# Mutations in a minibinder against a TY-Chap domain protein

The target is the TY-Chap central domain-containing protein of Corynebacterium phoceense.

Target sequence: MSNILEIKDKVQRWLMEDKNTGQVSLLPDGYRIINGNVPVHITFEERDGEDPYVLIRITALTVWDAPMTPESQAWLLEHNNDYIFGRFAIHTAHNDKLDRDVTAVLVEHLILGDTVDPDEFLNALYTVAIAGDSFDDEFIAQFGGEHYIDD

Starting binder sequence: MKRYFLIAESEEILEYPNISLSSDDDIYRGYVYDDNGNIAIFDSKKEAFDFIEEELSYYFETSPTFIVDIIPDN

Folding the sequences together gives this model.
């Protein structure tokens, strides 16, 4: 039996008590904060097996409809270690309204929820948030794509 | 010092006594109200979270698109 509810309760408490957060959203599967043009999602995954555990996933929605060219892909690879927490992830899916594929660039960080403390969580959260907001401006200016949140 | 208010959002029409949702292109959005018909205001994020758990938790269990924003009131 997983302790996912206990881990969610801890994270919720840390978000409630942290004075640096402004807007916080409650979603069915976790939480969201906003940093500039970047929504940052906090979700929880129970992992099965002999010793089940919970992962905390921090995901900054960084560039929507990102052009995937040799140049933009090389840029992502080159900058993938710029921040202590957070690595690029690419998600391509068919968009029904546009009737074509759309590629999202994300900055993600995974934390083992069973052992995390508030400093590790908040540092990772804000580092991912800062990275996403910095990378979205840099990527979009050079290659195109759109912010997730309009100005 | 800071006060907070709540916005509820959903892709579905929801009936709830303290929410007045209006349609905006597939999204229903509106303020959360108190028992007196005023916009609910909280003195802390903790109070807002507690309210959401006590009054709105059912919608998180039944609506995959239900979102509540805790927004600072400047």
């Amino acid at each position: 039996m997983s302790n996912i509810l206990e881990i969610k309760d801890k994270v919720q408490r840390w978000l409630m008590e942290d004075k640096n957060t402004g807007q916080v959203s409650l979603l069915p599967d976790g939480y969201r904060i906003i940093n500039g043009n970047v929504p940052v999602h906090i979700t929880f995954e129970e992992r099965d097996g002999e010793d089940p555990y919970v992962l905390i996933r921090i995901t900054a929605l960084t560039v929507w409809d990102a052009p995937m060219t040799p140049e933009s892909q090389a840029w992502l690879l080159e900058h993938n270690n710029d921040y202590i927490f957070g690595r690029f992830a690419i998600h391509t899916a068919h968009n029904d309204k546009l009737d074509r594929d759309v590629t999202a660039v994300l900055v993600e960080h995974l934390i083992l929820g069973d052992t995390v403390d508030p400093d590790e969580f908040l540092n990772a959260l804000y580092t991912v948030a800062i990275a996403g907001d910095s990378f979205d401006d840099e990527f979009i200016a050079q290659f195109g794509g759109e912010h997730y949140i309009d100005d | 010092m800071k006060r907070y208010f709540l916005i509820a959002e959903s892709e579905e029409i929801l009936e709830y006594p303290n929410i007045s949702l209006s349609s905006d292109d597939d999204i229903y959005r509106g303020y959360v109200y108190d028992d007196n018909g005023n916009i609910a205001i909280f003195d802390s994020k903790k109070e807002a979270f507690d309210f959401i758990e006590e009054e709105l938790s059912y919608y998180f269990e039944t609506s995959p698109t239900f979102i509540v924003d805790i927004i600072p009131d400047n």

Binding has not been measured; all structures and outcomes here are computed predictions.

1. The first round tests E53A+F66H. Binder E53, in helix 1, grazes target Q12, and loop residue F66 grazes target L26, L27 and P28. The pair is expected to leave affinity about intact, and the starting design remains the running best. A53 has no stable contact, H66 stays peripheral, and binder I70 gains packing against target V24. Neither original side chain seems to contribute much.

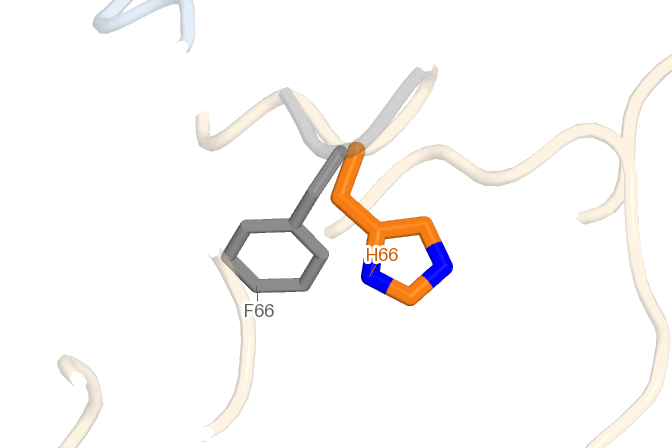
F66H, with no target residue near enough to draw; close-ups show old side chains in gray, new ones in orange and target residues in blue. These views use one predicted model apiece and draw its polar contacts as dashes; the text follows the consensus of the predictions, so the two can differ.

2. F66I+I70V changes the same loop position and I70 in strand 4, which lies against target L26 and shares a backbone hydrogen bond with target V24. With the running best as the baseline, predicted affinity falls sharply, and the pair is dropped. No reliable pose emerges. A shorter side chain at 70 may weaken the packing, but the two effects cannot be separated.

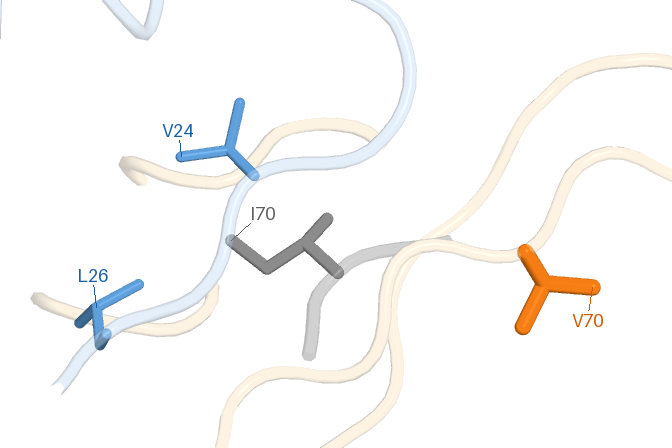
I70V, overlaid on the earlier pose, with target V24 and L26.

3. F49Y adds a hydroxyl to a helix 1 ring that contacts target Q12, M16, L26 and Y31. The substitution enhances predicted affinity and is carried forward. Y49 keeps the first three contacts and loses target Y31. Tyrosine may suit a partly exposed site, although no new contact explains the gain.

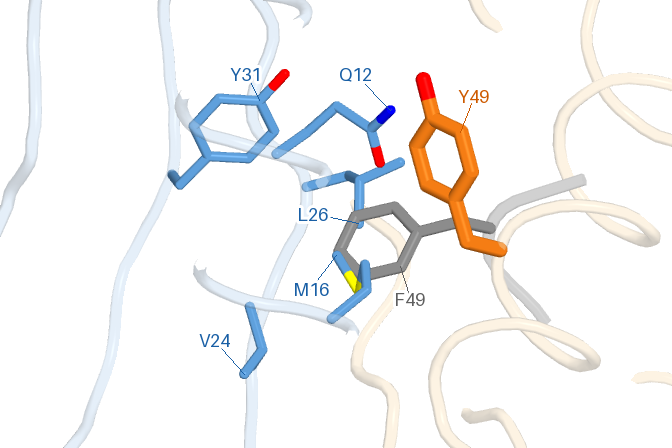
F49Y with target Q12, M16, V24, L26 and Y31.

4. K45R+I52V alters two helix 1 residues. K45 hydrogen-bonds to the backbone of target L15, D18 and T21 and to the T21 side chain, and rests on target M16; I52 contacts target L26. Predicted affinity is near parity, and the variant is not kept. R45 bonds to the backbone of target M16, D18, T21 and G22, while V52 still reaches L26. Both replacements appear to preserve the original roles.

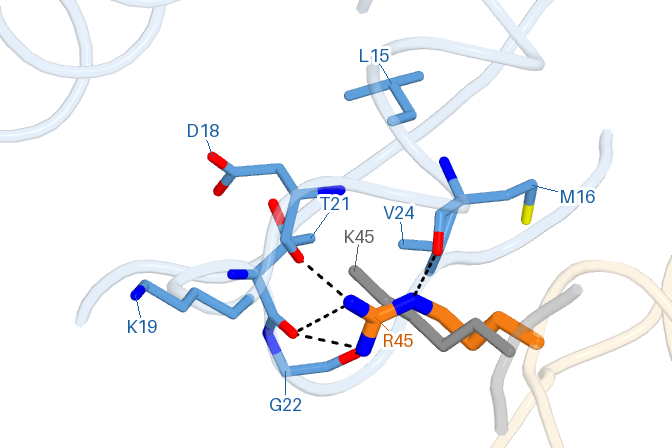
K45R with target L15, M16, D18, K19, T21, G22 and V24.

5. I67S places a small polar residue in strand 4, where isoleucine lies against target L27. The binder is predicted to hold the target far less firmly, so I67 stays. The pose shifts, and S67 only brushes target S25. The lost hydrophobic contact probably helps position the strand.

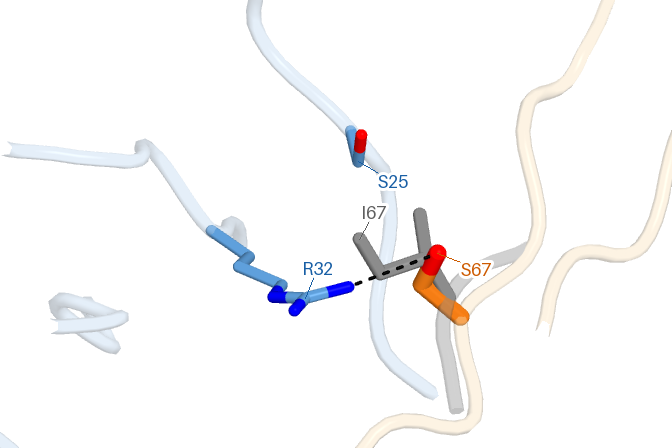
I67S with target S25 and R32, the old binder overlaid on the new pose.

6. I70L reshapes a side chain that contacts target M16 and L26, at the position paired with the backbone of target V24. The mutation is expected to lower affinity greatly and is discarded. The binder cannot be placed with confidence. Since leucine and isoleucine are equal in size, shape or the strand preference of isoleucine probably matters here.

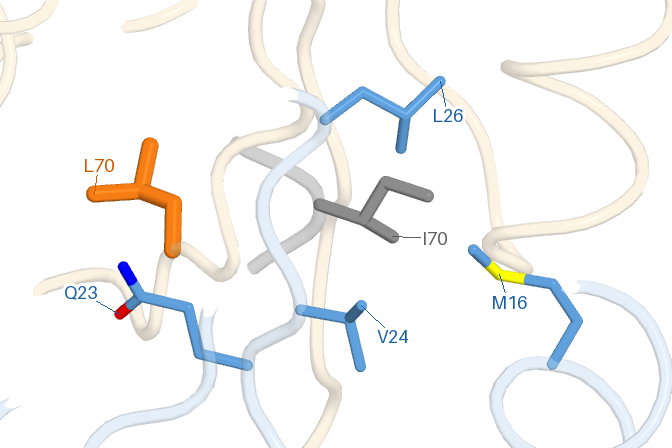
I70L, overlaid on the earlier pose, with target M16, Q23, V24 and L26.

7. E9Y+K45R changes binder E9, a strand 1 residue that grazes target R32, and the lysine bonded to target L15, D18 and T21. Relative to the running best, computed affinity drops steeply, and neither mutation is kept. There is no dependable pose. The tolerance of K45R in round 4 casts suspicion on E9Y, though it is not tested alone.

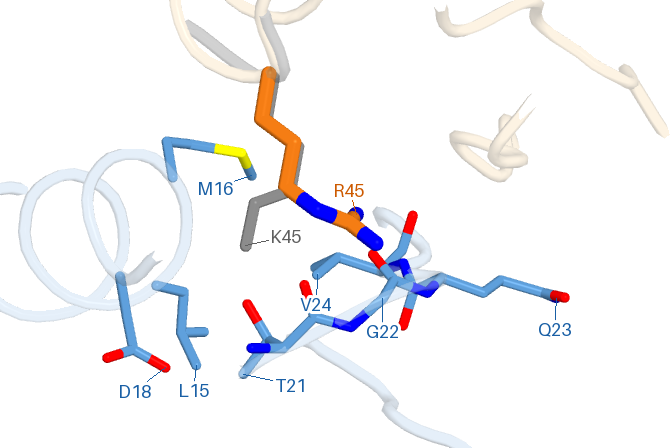
K45R, overlaid on the earlier pose, with target L15, M16, D18 and T21 through V24.

8. I67T replaces the isoleucine resting on target L27 with another beta-branched residue. The substitution strongly reduces predicted affinity and is set aside. The complex is too uncertain to assign contacts. Together with I67S, this suggests that branching alone is insufficient and that the position needs nonpolar bulk.

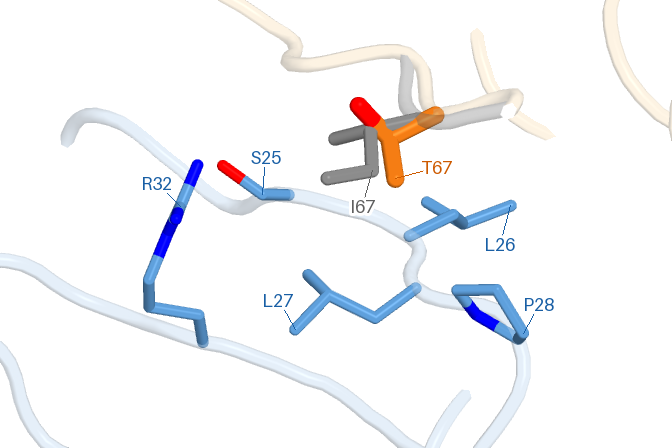
I67T, overlaid on the earlier pose, with target S25, L26, L27, P28 and R32.

9. K46F+F60L acts on helix 1, where K46 lightly touches target M16 and F60 contacts target L26. The variant shows a predicted affinity loss and is not adopted. F46 packs against target M16 and E17, L60 meets target L26 and L27, and binder Y49 gains a hydrogen bond to target Q12. These added contacts do not explain the loss, which could come from either mutation.

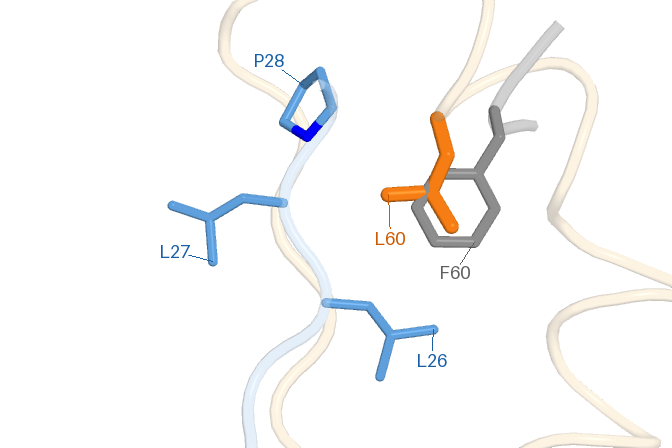
F60L with target L26, L27 and P28.

10. F60H puts a smaller, polar ring in place of the phenylalanine against target L26. The modelled binder holds the target much less firmly, and F60 is retained. No reliable pose is found. Histidine is probably a poor partner for this nonpolar patch.

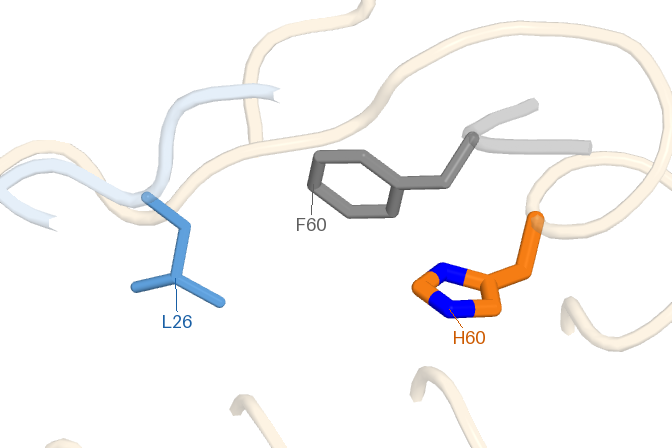
F60H, overlaid on the earlier pose, with target L26.

11. I52V+D69S shortens I52, which contacts target L26, and removes the charge of D69 in strand 4, which hydrogen-bonds to target S25 and forms a salt bridge with target R32. The pair is expected to raise affinity and joins the running best. V52 still contacts target L26, though binder I70 no longer does, and S69 both bonds to and packs against target S25. The salt bridge appears dispensable, but neither mutation can be credited alone.

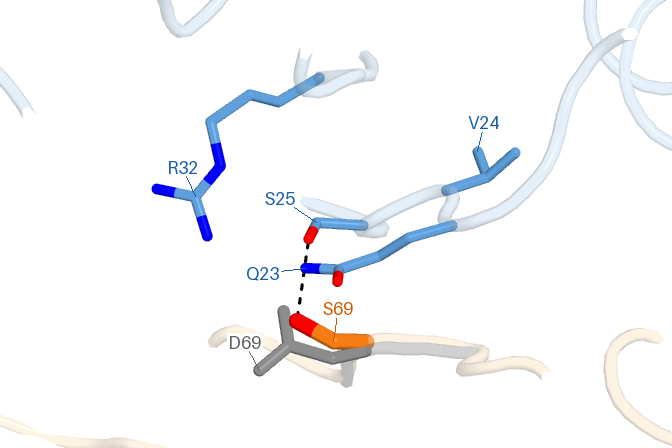
D69S with target Q23, V24, S25 and R32.

12. P64V+I70F replaces a loop proline that grazes target P28 and enlarges I70, which contacts target M16 and the backbone of target V24. Against the running best, predicted affinity is far lower, and the pair is dropped. The pose is unresolved. An aromatic ring may crowd the strand pairing, consistent with round 6, although losing the proline could also matter.

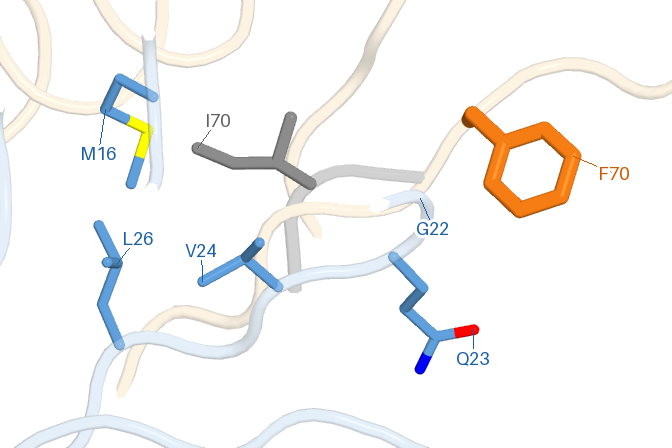
I70F, overlaid on the earlier pose, with target M16, G22, Q23, V24 and L26.

13. P64L changes only the loop proline beside target P28. The substitution greatly reduces predicted affinity and is discarded. No trustworthy pose remains. So faint a contact hardly explains the loss; the rigid proline may instead shape the loop leading to strand 4.

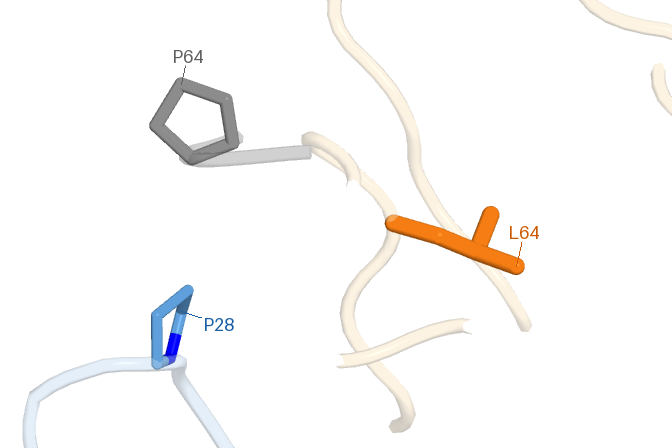
P64L, overlaid on the earlier pose, with target P28.

14. D26Y+F66Y introduces two loop tyrosines. Binder D26 has no stable target contact in the running best, and F66 skims target L26, L27 and P28. The result is a predicted loss of affinity, and the variant is left behind. Y26 makes no lasting contact, and Y66 stays marginal. The pose shifts: binder D25 forms a salt bridge with target K97, while binder F60 loses target L27, which may account for some of the cost.

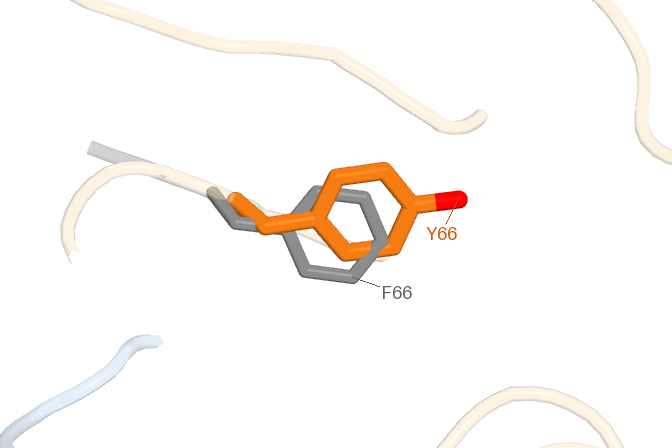
F66Y, with no target residue near enough to draw.

15. K46G+F60P changes K46, at the edge of target M16, and F60, which now covers target L26, L27 and P28. The binder is predicted to hold the target far less firmly, so the running best stands. It has no confident placement. Glycine and proline both tend to destabilize helices, and removing the aromatic ring probably adds to the damage.

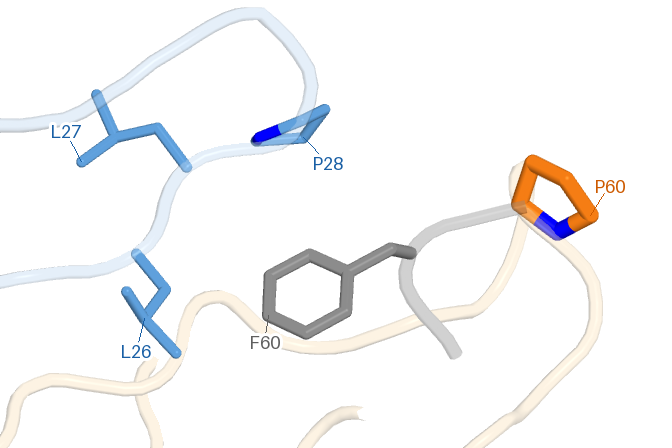
F60P, overlaid on the earlier pose, with target L26, L27 and P28.

16. V52P replaces the helix 1 valine that contacts target L26. The mutation is expected to lower affinity and is not kept. P52 retains that contact, but binder K45 trades its bonds to the backbone of target L15, D18 and T21 for bonding to target M16. Binder E53 also approaches the like-charged target D9. Proline may distort the helix enough to displace these side chains.

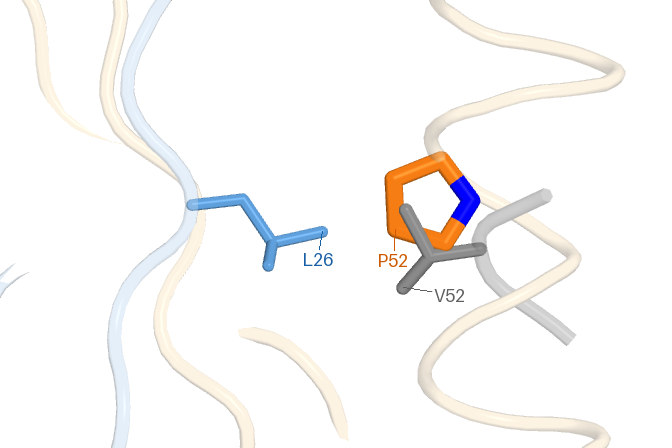
V52P with target L26.

17. Y49I+I67M changes Y49, which contacts target Q12, M16 and L26, and I67, which contacts target L27. With the running best as the baseline, computed affinity falls sharply, and both mutations are dropped. I49 keeps the same partners and M67 reaches target S25, L27 and R32, but binder V52 loses target L26 and binder K45 loses its bond to target L15. The fit may be poorer despite the new contacts, with neither mutation isolated as the cause.

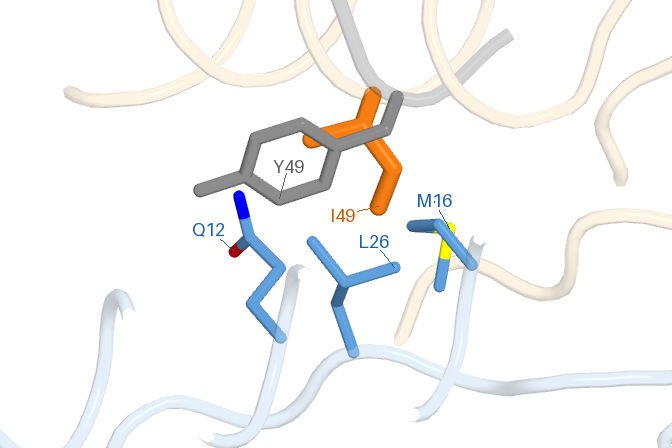
Y49I with target Q12, M16 and L26.

18. K2Q+K46Q replaces two binder lysines: K2, in a loop with no stable target contact, and K46, which grazes target M16. The substitutions enhance predicted affinity and are carried forward. Q2 still makes no lasting contact, whereas Q46 hydrogen-bonds to target Q12 and packs against target M16. These contacts offer a plausible reason for the gain, although a contribution from K2Q cannot be excluded.

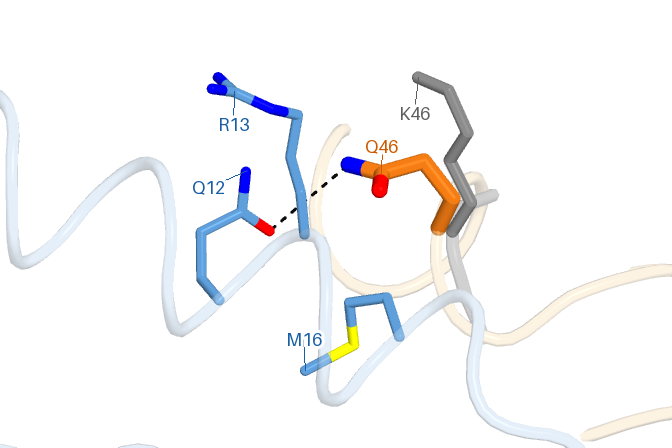
K46Q with target Q12, R13 and M16.

The best design overall carries K2Q+K46Q+F49Y+I52V+D69S. Its interface is confidently modelled, and its predicted affinity is far above that of the start.

Final binder sequence: MQRYFLIAESEEILEYPNISLSSDDDIYRGYVYDDNGNIAIFDSKQEAYDFVEEELSYYFETSPTFIVSIIPDN

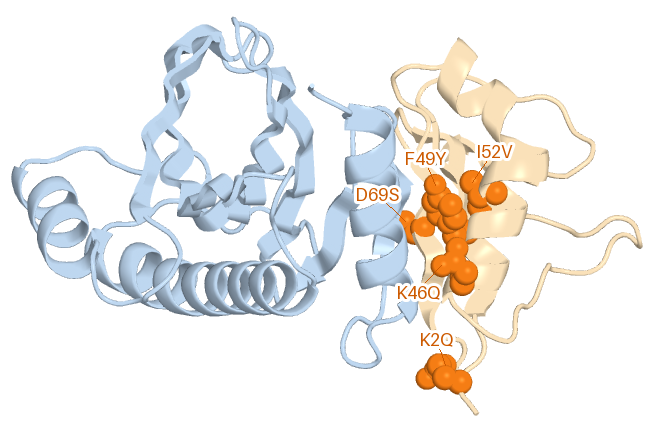
The final complex, with the target in pale blue, the binder in pale orange and side chains that differ from the start as orange spheres.

The predictions favor a binder that pairs a strand with the target and packs a helix alongside. In strand 4, binder V68 and I70 form backbone hydrogen bonds with target L26 and V24, respectively, while binder I71 and P72 rest on target Q23. Isoleucine is preferred at binder position 67, against target L27, and at 70, against target M16 and L26. A small hydrogen-bonding residue at 69 suits target S25, with no salt bridge needed.

In helix 1, the favored design has a long, positively charged donor at 45 for the backbone of target L15, D18 and T21. Glutamine at 46 and tyrosine at 49 meet target Q12 and M16. A branched aliphatic residue at 52 and phenylalanine at 60 cover target L26, with the ring extending to target L27 and P28.

The predictions disfavor polar residues at binder positions 60 and 67, reshaping I70, replacing P64 and introducing proline into helix 1. Additional contacts alone do not ensure higher predicted affinity.